Target, a WGR domain-containing protein from a Thorarchaeota archaeon: MGTNSKSTGQLIQVNPINGTQQFWNGELNGKSVTIHFGKVGTPGHRGSREFPSANAAEQFLALRVRQKLEEGYKPLPLRNNRR
Starting binder, an antibody Fv made of VH and VL: VH: EVQLQESGPGLVKPSQSLSLTCTVTGYSITRGYDWNWLRQLPGNKLEWMGYIDALGYTNYNPSLKRRISITRDTSKNQFFLQLNSVTTEDTATYYCARLDFFDGVGMDYWGQGTSVTVSS VL: DIQMTQTTSSLSASLGDRVTISCRASQDVSNNLNWYQQKPDGTVKLLIYYAKTLQSGVPSRFSGSGSGTDYSLTISNLDQDDIATYFCQQSYNSLLTFGGGTKLEIK

The two are predicted to dock like this:
């Protein structure tokens, strides 16, 4: 997942106890970071924060992605499901 | 696991500066989240004062912007509040708290609170 | 500024009761609304975030509801541990603001 893109792509976490799934993705637009997150299968929620510079916004998004990976979120690969 | 603990003097004279420390254990303040100061004024009035984020950028309540400074020492995993030119109206219980602003989780870990009185 | 109003400052109820605490925002906060419990000793705990989502470890007898400008916290089957002051808080913008609190007592 590239920190230089406008989007992180979707990250997914599966709750190991009840199997519910959470999604998370981030978008970089200039000095602004927008996060879209929530329970898989719902519209979810959006939050945005503006930073002092585009570089600060990019650094923050990279940091946030690392946090989510450490929390057990994983990138959503293409899935070849054959039953 | 994650714990926050406030420390500092409980009594400050008017016109001086109030200085408090939040010591964080169980999570590095450079790893993520926003690291906040709040206070509870008489009458249960909770006021958000400001935060320092994991990259060291600050955001302050406009009502305090001229008097407040939030800094950190990442080697000690601590962040600090300085409030200048205090008056008796700054008498409050002060809290530090961790915020996950983006995910809408709110302030998931709080310190125990420390009472500060401003009087002559 | 987004002002958060809890018009009821104090509430008395009996063990086992169901109570509802209201919170009104001065503008639409789009479910960016959290609920906190402050115990008499001053310790604060997050109960509900994003209007309706229970924080881990919070009993299911707590629930949140509402949208737009009007939000509520409901506590079912009141327990002695529920003696506390309850605060709503908006995080719709970066100037975080709290309601005035509702003190719950068990009679």
């Amino acid at each position: 997942m590239g920190t230089n893109s406008k989007s992180t792509g979707q990250l997914i976490q599966v709750n190991p106890i009840n199997g519910t799934q959470q999604f998370w993705n981030g978008e970089l637009n200039g000095k602004s970071v927008t996060i879209h997150f929530g329970k898989v299968g719902t519209p979810g929620h959006r939050g945005s924060r503006e930073f002092p510079s585009a570089n600060a916004a990019e650094q923050f998004l990279a940091l946030r992605v690392r946090q989510k990976l450490e929390e057990g979120y994983k990138p959503l690969p293409l899935r070849n499901n054959r039953r | 696991e994650v714990q926050l603990q406030e420390s500092g003097p409980g009594l400050v004279k008017p016109s001086q500066s109030l200085s408090l420390t939040c010591t964080v254990t169980g999570y590095s303040i450079t790893r993520g989240y926003d690291w906040n100061w709040l206070r509870q004024l008489p009458g249960n009035k909770l006021e958000w004062m400001g935060y320092i984020d994991a990259l060291g950028y600050t955001n302050y309540n406009p009502s305090l912007k001229r008097r407040i400074s939030i800094t950190r020492d990442t080697s000690k995993n601590q962040f600090f509040l300085q409030l200048n030119s205090v008056t008796t109206e700054d008498t409050a219980t002060y809290y530090c708290a961790r915020l996950d602003f983006f995910d809408g989780v709110g302030m998931d870990y709080w310190g125990q609170g420390t009472s500060v009185t401003v009087s002559s | 500024d987004i002002q958060m109003t809890q018009t009821t400052s104090s509430l008395s109820a009996s063990l086992g009761d169901r109570v509802t605490i209201s919170c009104r925002a001065s503008q639409d906060v789009s479910n960016n609304l959290n609920w906190y419990q402050q115990k008499p000793d001053g310790t604060v705990k997050l109960l509900i975030y994003y209007a309706k989502t229970l924080q881990s470890g919070v009993p299911s007898r707590f629930s949140g509801s509402g949208s737009g400008t009007d939000y509520s916290l409901t506590i079912s089957n009141l327990d002695q541990d529920d003696i506390a002051t309850y605060f709503c808080q908006q995080s719709y913008n970066s100037l975080l603001t709290f309601g005035g609190g509702t003190k719950l007592e068990i009679k």

Residues are numbered sequentially along each chain. Nothing here is measured in a laboratory; structures and binding outcomes alike are computed.

The site on the target joins strand residues (Trp24, Val33, Ile35, Phe37, His45 to Arg49), a short loop (Phe51, Pro52) and helix residues (Ala56, Gln59, Phe60, Leu63, Arg64, Gln67, Lys68, Glu70, Glu71). It offers a greasy, aromatic patch ringed by positive charge, with two acids at one edge. In the starting model, VH does most of the work. Asp34 and Asp53 form salt bridges with the target's Arg49, and Tyr51 lies against it. Leu55 and Phe102 cover the greasy patch, Asp100 and Asp103 face the basic helix residues, and Arg31 pairs with Glu70. From VL, Tyr50 meets His45.

The starting binder is the first parent sequence. Each mutant below is compared with the parent sequence of its moment.

Which direction does the predicted affinity for the target move with VH D103S + VL Y50S?
Result: Nowhere clear; it stays about level, and the parent sequence stands. VH Asp103 hydrogen-bonds to the target's Trp24 and forms salt bridges with Arg64 and Lys68; Ser103 keeps only a hydrogen bond to Lys68. VL Ser50 loses His45. Meanwhile VH Tyr33 gains contacts with Gln67, and VH Asp34 a salt bridge with Arg64, which may offset the losses.

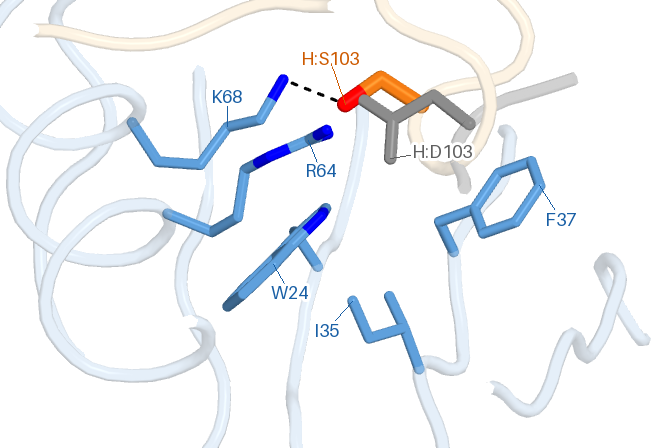
VH D103S, with the old side chain in gray, the new one in orange and the target's Trp24, Ile35, Phe37, Arg64 and Lys68 in blue. In every panel, a dashed line is a polar contact in that particular model; some don't hold up in repeat predictions, and the text doesn't count them.

Relative to the parent sequence, is the VH L55P + G104R mutant a tighter or a looser predicted binder?
Result: Much looser, so neither edit is kept. Leu55 nestles against the target's Gln59, Phe60 and Leu63, while Gly104 only grazes Phe37. The mutant's pose is too uncertain to read contacts from. Arg104 brings bulk and charge to a spot that held neither, a possible cause, but the two edits cannot be separated.

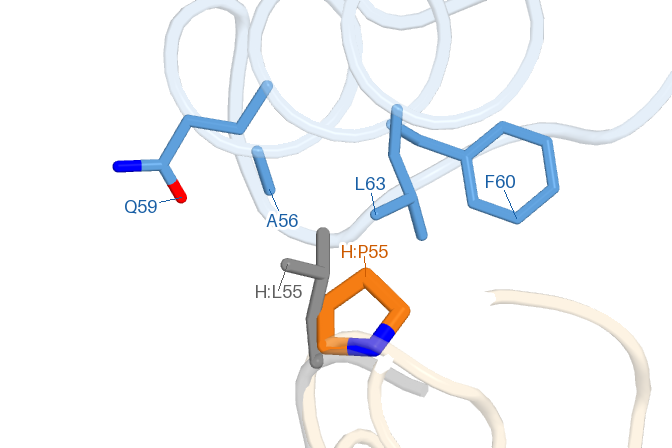
VH L55P laid onto the earlier design's pose, near the target's Ala56, Gln59, Phe60 and Leu63.

Would you keep the VH D34N + Y51L mutant or drop it?
Result: Drop it; predicted binding suffers badly. Both residues serve the target's Arg49: Asp34 through a salt bridge, Tyr51 through a hydrogen bond and packing. The mutant's own contacts cannot be modelled reliably. Asn34 has no charge to offer an arginine and Leu51 has no polar group, which probably weakens the hold on Arg49.

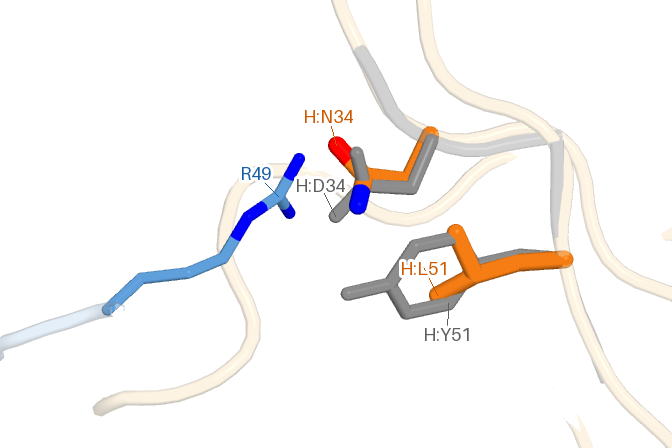
VH D34N and Y51L laid onto the earlier design's pose, with the target's Arg49.

Report the expected binding outcome of VH D53S + F102L relative to the parent sequence.
Result: Likely impaired, and plainly so; the parent sequence stands. Asp53 gives up its salt bridge with the target's Arg49, and Ser53 finds no lasting partner. Phe102 covers Val33, Ile35, Ser48, Arg49 and Phe60, whereas Leu102 meets only Ile35 and Arg64. The missing charge at 53 may contribute, but the pair does not show how much each edit matters.

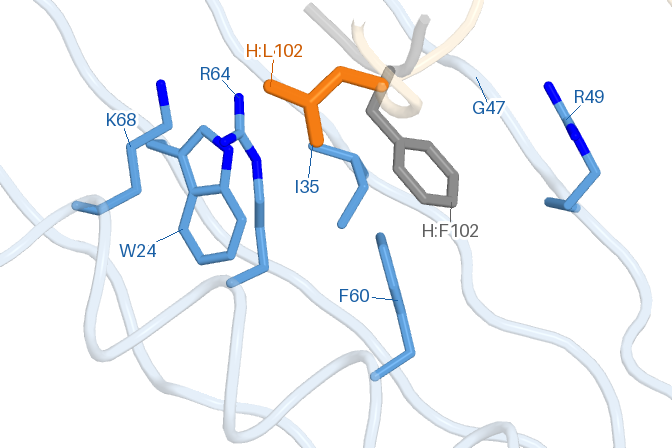
VH F102L among the target's Trp24, Ile35, Gly47, Arg49, Phe60, Arg64 and Lys68.

I'm curious whether VH R31V + D53L + D103R leaves the target bound more firmly, by prediction, than the parent sequence does.
Result: No, far less firmly, and all three edits are dropped. The parent's salt bridges run from Arg31 to the target's Glu70, from Asp53 to Arg49, and from Asp103 to Arg64 and Lys68. No dependable pose exists for the mutant. Two edits erase a charge and the third reverses one, setting Arg103 toward basic residues, so repulsion is a likely factor.

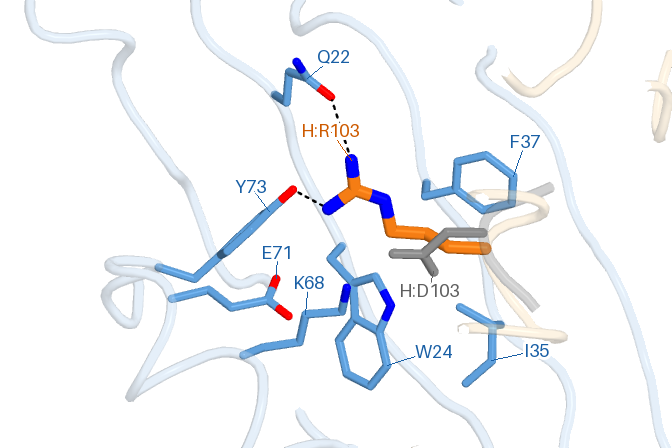
VH D103R with the target's Gln22, Trp24, Ile35, Phe37, Lys68, Glu71 and Tyr73.

Which direction does the predicted affinity move with VH A54H + Y57F?
Result: Sharply downward; the parent sequence stands. Ala54 brushes the target's Leu63, and Tyr57 rests on Pro52 and Ala56. Phe57 keeps the aromatic ring, and His54 is much larger than alanine, so crowding is possible. Without a trustworthy pose, the contacts do not settle the cause.

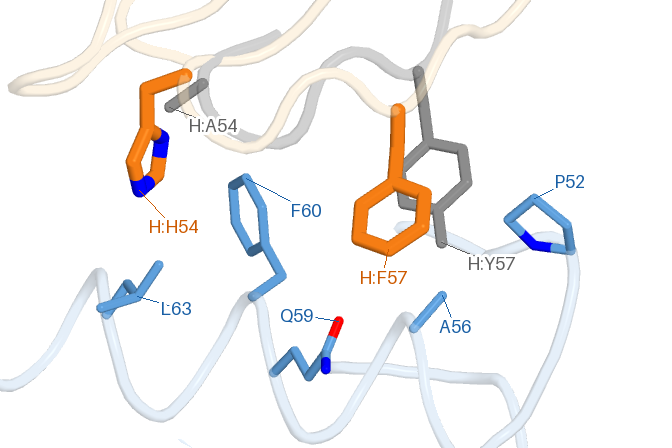
VH Y57F and A54H near the target's Pro52, Ala56, Gln59, Phe60 and Leu63.

Relative to the parent sequence, is the VH L55M + D100W + F101D mutant a tighter or a looser predicted binder?
Result: Looser, by a plain margin, and not carried forward. Leu55 covers the target's Gln59, Phe60 and Leu63, Asp100 forms a salt bridge with Arg64, and Phe101 lightly touches Ser48 and Arg49. The mutant's contacts are not reliably modelled. Trp100 cannot replace the lost negative charge, one plausible reason among three edits.

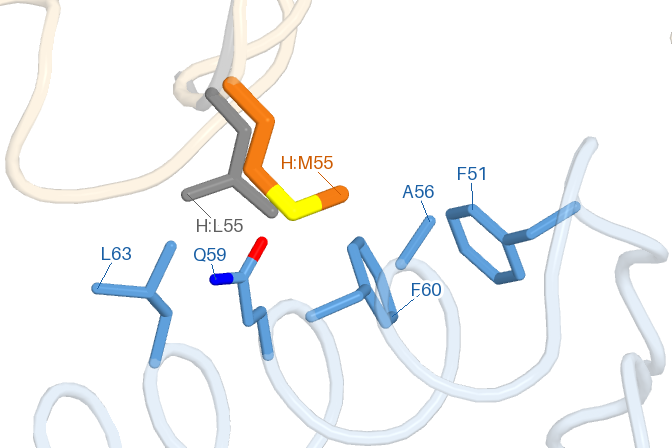
VH L55M beside the target's Phe51, Ala56, Gln59, Phe60 and Leu63.

Would you keep the VH G32K + D103E mutant or drop it?
Result: Keep it; predicted binding improves plainly, and both edits enter the parent sequence. Gly32 only skims the target's Leu63 and Gln67, while Lys32 forms a salt bridge with Glu71. Glu103 retains the salt bridges with Arg64 and Lys68 and reaches Phe37, though it loses the hydrogen bond to Trp24. Arg31 swaps its salt bridge with Glu70 for a backbone hydrogen bond to Gln67. The new opposite-charge pair at Glu71 probably helps, but the edits share the credit.

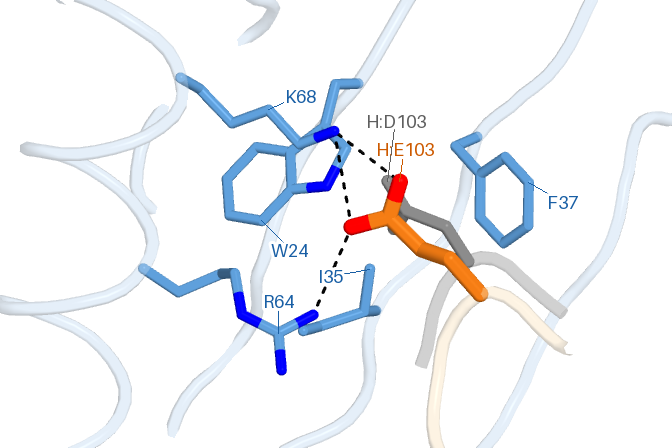
VH D103E with the target's Trp24, Ile35, Phe37, Arg64 and Lys68.

Report the expected binding outcome of VH R31L + F102V relative to the parent sequence.
Result: Likely impaired, and severely; neither edit is kept. Leu31 preserves the backbone hydrogen bond to the target's Gln67. Val102 touches Trp24, Phe60 and Arg64 but leaves Val33, Ile35, Gly47, Ser48 and Arg49, and Glu103 loses its salt bridge with Arg64. Valine's small size may leave the patch poorly covered, though the lost charge at 31 could also count.

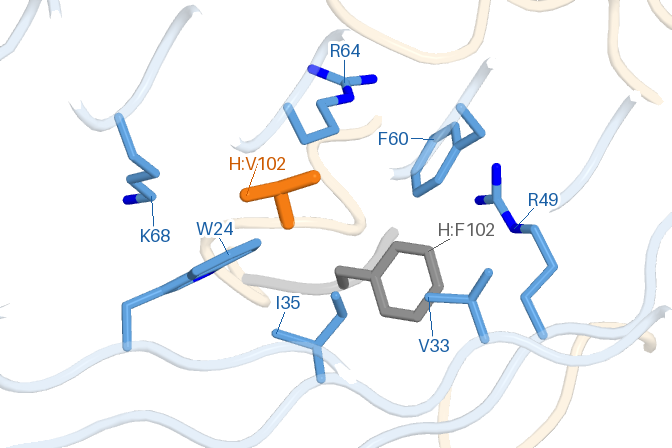
VH F102V with the target's Trp24, Val33, Ile35, Arg49, Phe60, Arg64 and Lys68.

I'd appreciate your insight: does VH R31K + F102M leave the target bound more firmly, by prediction, than the parent sequence does?
Result: Yes, plainly more firmly, and both edits are carried forward. Lys31 keeps the positive charge and the backbone hydrogen bond to the target's Gln67. Met102 covers the same residues as Phe102: Val33, Ile35, Gly47, Ser48, Arg49 and Phe60. The contacts are unchanged, so they do not explain the gain.

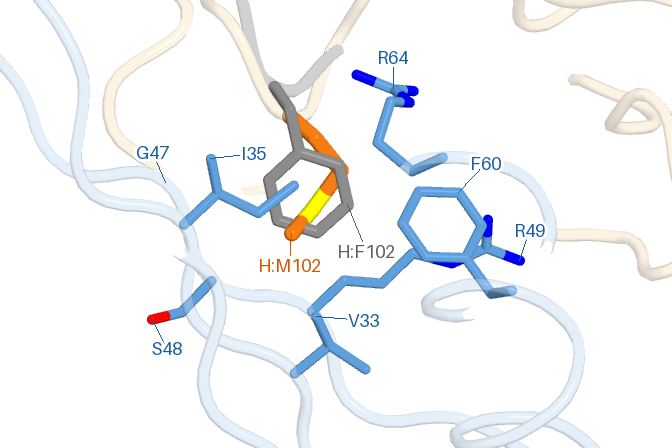
VH F102M with the target's Val33, Ile35, Gly47, Ser48, Arg49, Phe60 and Arg64.

Which direction does the predicted affinity move with VH L55I + G104D?
Result: Downward, by a plain step; the parent sequence stands. Ile55 still touches the target's Gln59 and Phe60 but loses Leu63. Position 104 has no steady contact before or after. The lost greasy contact may be part of the reason, though Asp104 also adds a charge.

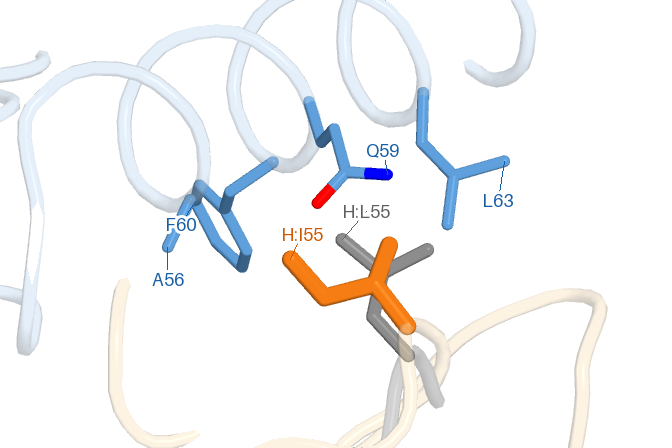
VH L55I with the target's Ala56, Gln59, Phe60 and Leu63.

Relative to the parent sequence, is the VH F101V + E103Q mutant a tighter or a looser predicted binder?
Result: Much looser, and dropped. Gln103 hydrogen-bonds to the target's Trp24, Arg64 and Lys68 and touches Ile35 and Phe37, yet it is neutral, so both salt bridges go. Val101 loses Phe101's light touch on Ser48 and Arg49, and Met102 leaves Gly47. The missing charge is a reasonable suspect, not a proven one.

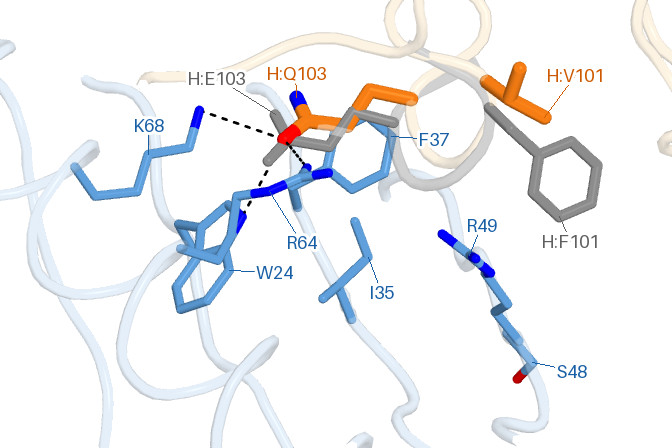
VH E103Q and F101V with the target's Trp24, Ile35, Phe37, Ser48, Arg49, Arg64 and Lys68.

Would you keep the VH Y51L + E103D mutant or drop it?
Result: Drop it; predicted binding suffers badly. Leu51 merely grazes the target's Arg49, where Tyr51 packs firmly. Asp103 holds its salt bridges with Arg64 and Lys68 but loses Trp24 and Phe37 and sits near the like-charged Glu71. The pose shifts, and Met102 leaves Ser48. Asp103's shorter side chain may account for some of this, but Leu51 is implicated too.

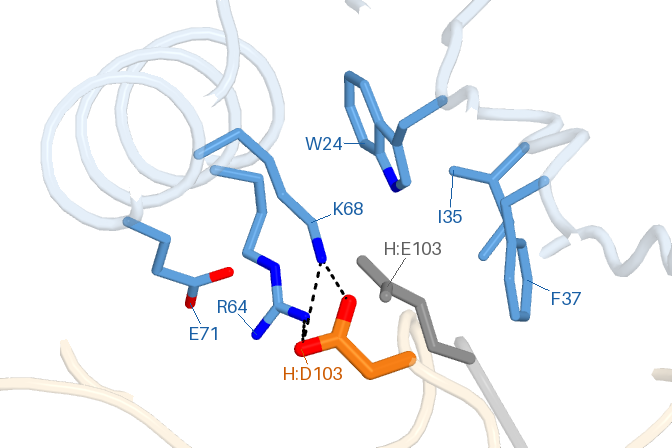
VH E103D with the target's Trp24, Ile35, Phe37, Arg64, Lys68 and Glu71.

Report the expected binding outcome of VH A54P + E103K relative to the parent sequence.
Result: Likely impaired, and severely; the parent sequence stands. Pro54 gains contact with the target's Leu63, and Phe101 with Ser48 and Arg49. Lys103, however, loses every favorable contact of Glu103 and lies near Lys68. Met102 gains Arg64 but leaves Val33, Gly47 and Ser48. Like charges meeting at 103 probably hurt.

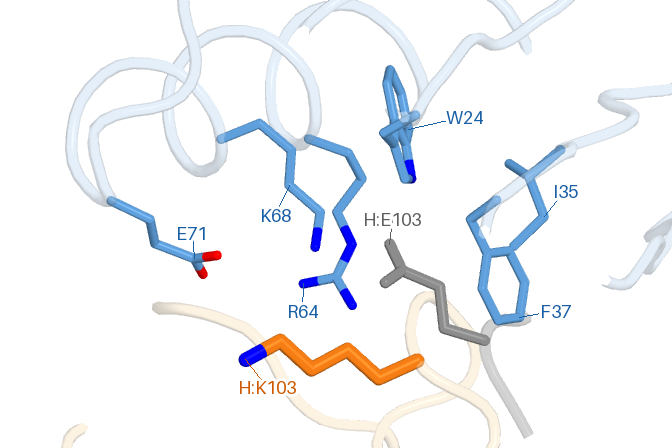
VH E103K with the target's Trp24, Ile35, Phe37, Arg64, Lys68 and Glu71.

I'm curious whether VH Y57N + VH M102L + VL N32K leaves the target bound more firmly, by prediction, than the parent sequence does.
Result: Yes, plainly more firmly, and all three edits join the parent sequence. VH Asn57 trades Tyr57's packing on the target's Pro52 and Ala56, and its hydrogen bond to Gln59, for glancing touches. VH Leu102 keeps Ile35, Gly47 and Ser48 but leaves Val33, Arg49 and Phe60. VL Lys32 gains a hydrogen bond to the backbone of Arg46. VH Asp53 now packs against Arg49 and Phe60, and VH Phe101 against Arg49. These gains may outweigh the losses; no single edit can claim them.

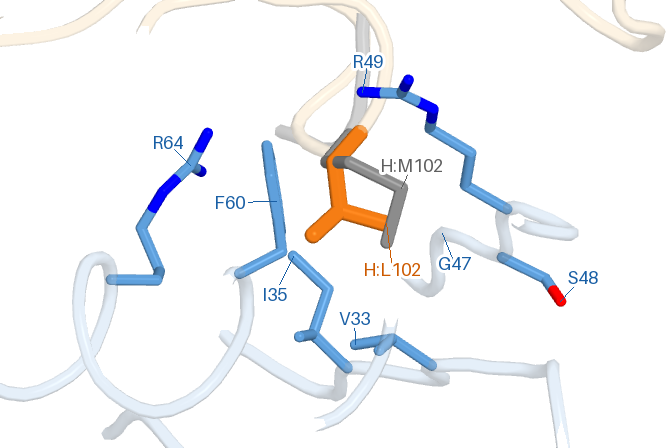
VH M102L with the target's Val33, Ile35, Gly47, Ser48, Arg49, Phe60 and Arg64.

Which direction does the predicted affinity move with VH E103Y + VL Y50L?
Result: Downward, by a plain step; neither edit is kept. VH Tyr103 touches the target's Trp24, Ile35 and Phe37 and hydrogen-bonds to Trp24 and Lys68, but it cannot form Glu103's salt bridges with Arg64 and Lys68. VL Leu50 keeps His45 and loses Phe37. The lost charge may outweigh the added aromatic contact.

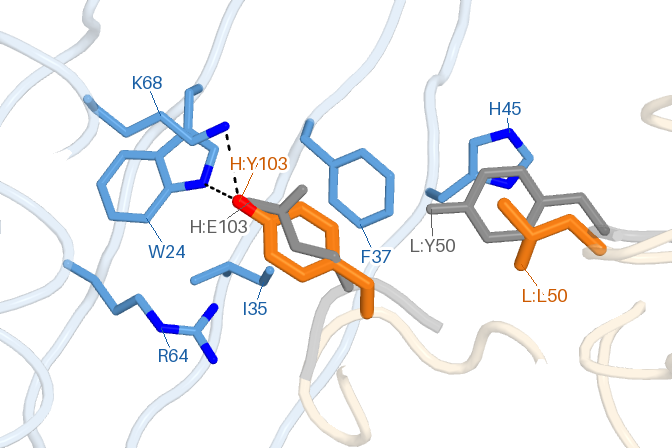
VH E103Y and VL Y50L with the target's Trp24, Ile35, Phe37, His45, Arg64 and Lys68.

Relative to the parent sequence, is the VH K31V + VH E103N + VL Y50S mutant a tighter or a looser predicted binder?
Result: Much looser, and dropped. VH Val31 loses the backbone hydrogen bond to the target's Gln67, VH Asn103 only skims Lys68 and Glu71, and VL Ser50 abandons Phe37 and His45. Asn103 is shorter than glutamate and uncharged, a likely contributor, but three sites weaken together.

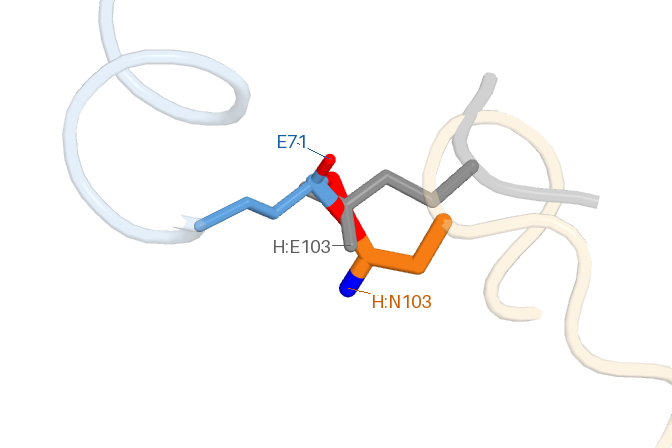
VH E103N near the target's Glu71, with the old binder laid onto the new pose.

Would you keep the VH K32S + Y51D + E103F mutant or drop it?
Result: Drop it; predicted binding suffers badly. In the parent, Lys32 forms a salt bridge with the target's Glu71 and packs on Gln67 despite the nearby Lys68; Tyr51 holds Arg49; Glu103 anchors Arg64 and Lys68. The mutant has no dependable pose. Ser32 and Phe103 both discard a useful charge, which may explain part of the fall.

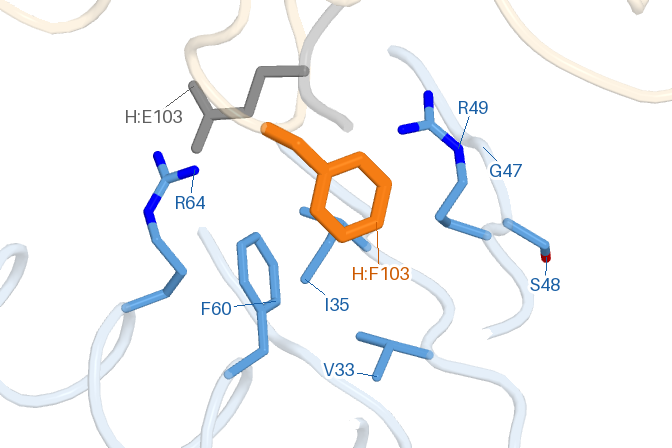
VH E103F with the target's Val33, Ile35, Gly47, Ser48, Arg49, Phe60 and Arg64.

The parent sequence left standing is the overall best, predicted to bind far better than the start. It carries VH R31K, G32K, Y57N, F102L and D103E, plus VL N32K.
Final binder: VH: EVQLQESGPGLVKPSQSLSLTCTVTGYSITKKYDWNWLRQLPGNKLEWMGYIDALGNTNYNPSLKRRISITRDTSKNQFFLQLNSVTTEDTATYYCARLDFLEGVGMDYWGQGTSVTVSS VL: DIQMTQTTSSLSASLGDRVTISCRASQDVSNKLNWYQQKPDGTVKLLIYYAKTLQSGVPSRFSGSGSGTDYSLTISNLDQDDIATYFCQQSYNSLLTFGGGTKLEIK

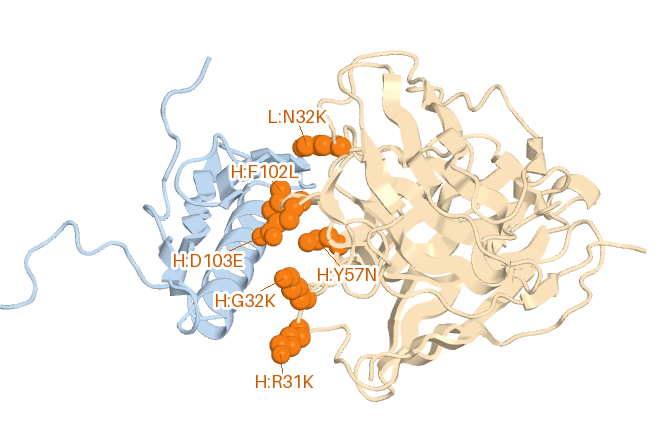
The whole final complex, target in pale blue and binder in pale orange, with side chains that differ from the start as orange spheres.

What does this target want from a binder? The predictions favor acids facing its basic residues. At VH 103, glutamate is the best choice seen: every replacement of it falls, though always alongside other edits, and serine ranks level with aspartate in the starting binder. Asp34, Asp53 and Asp100 also look worth keeping. Tyr51 suits Arg49; leucine and aspartate there accompany large losses. At the acidic edge, lysine at VH 32 pairs with Glu71, and lysine at VH 31 is favored over the greasy residues tried.

The greasy patch wants a good fit. Leu55 outlasts proline, methionine and isoleucine. At VH 102, methionine and leucine appear in improved mutants and valine in a poor one, but leucine also appears in an early loss, so context matters. VL Lys32 is a promising addition, and VL Tyr50 is best left alone once the other gains are in place. Avoid positive charge at VH 103, and be wary of changing VH 54, 101 or 104. Since edits always arrive together, these remain leanings, not isolated effects.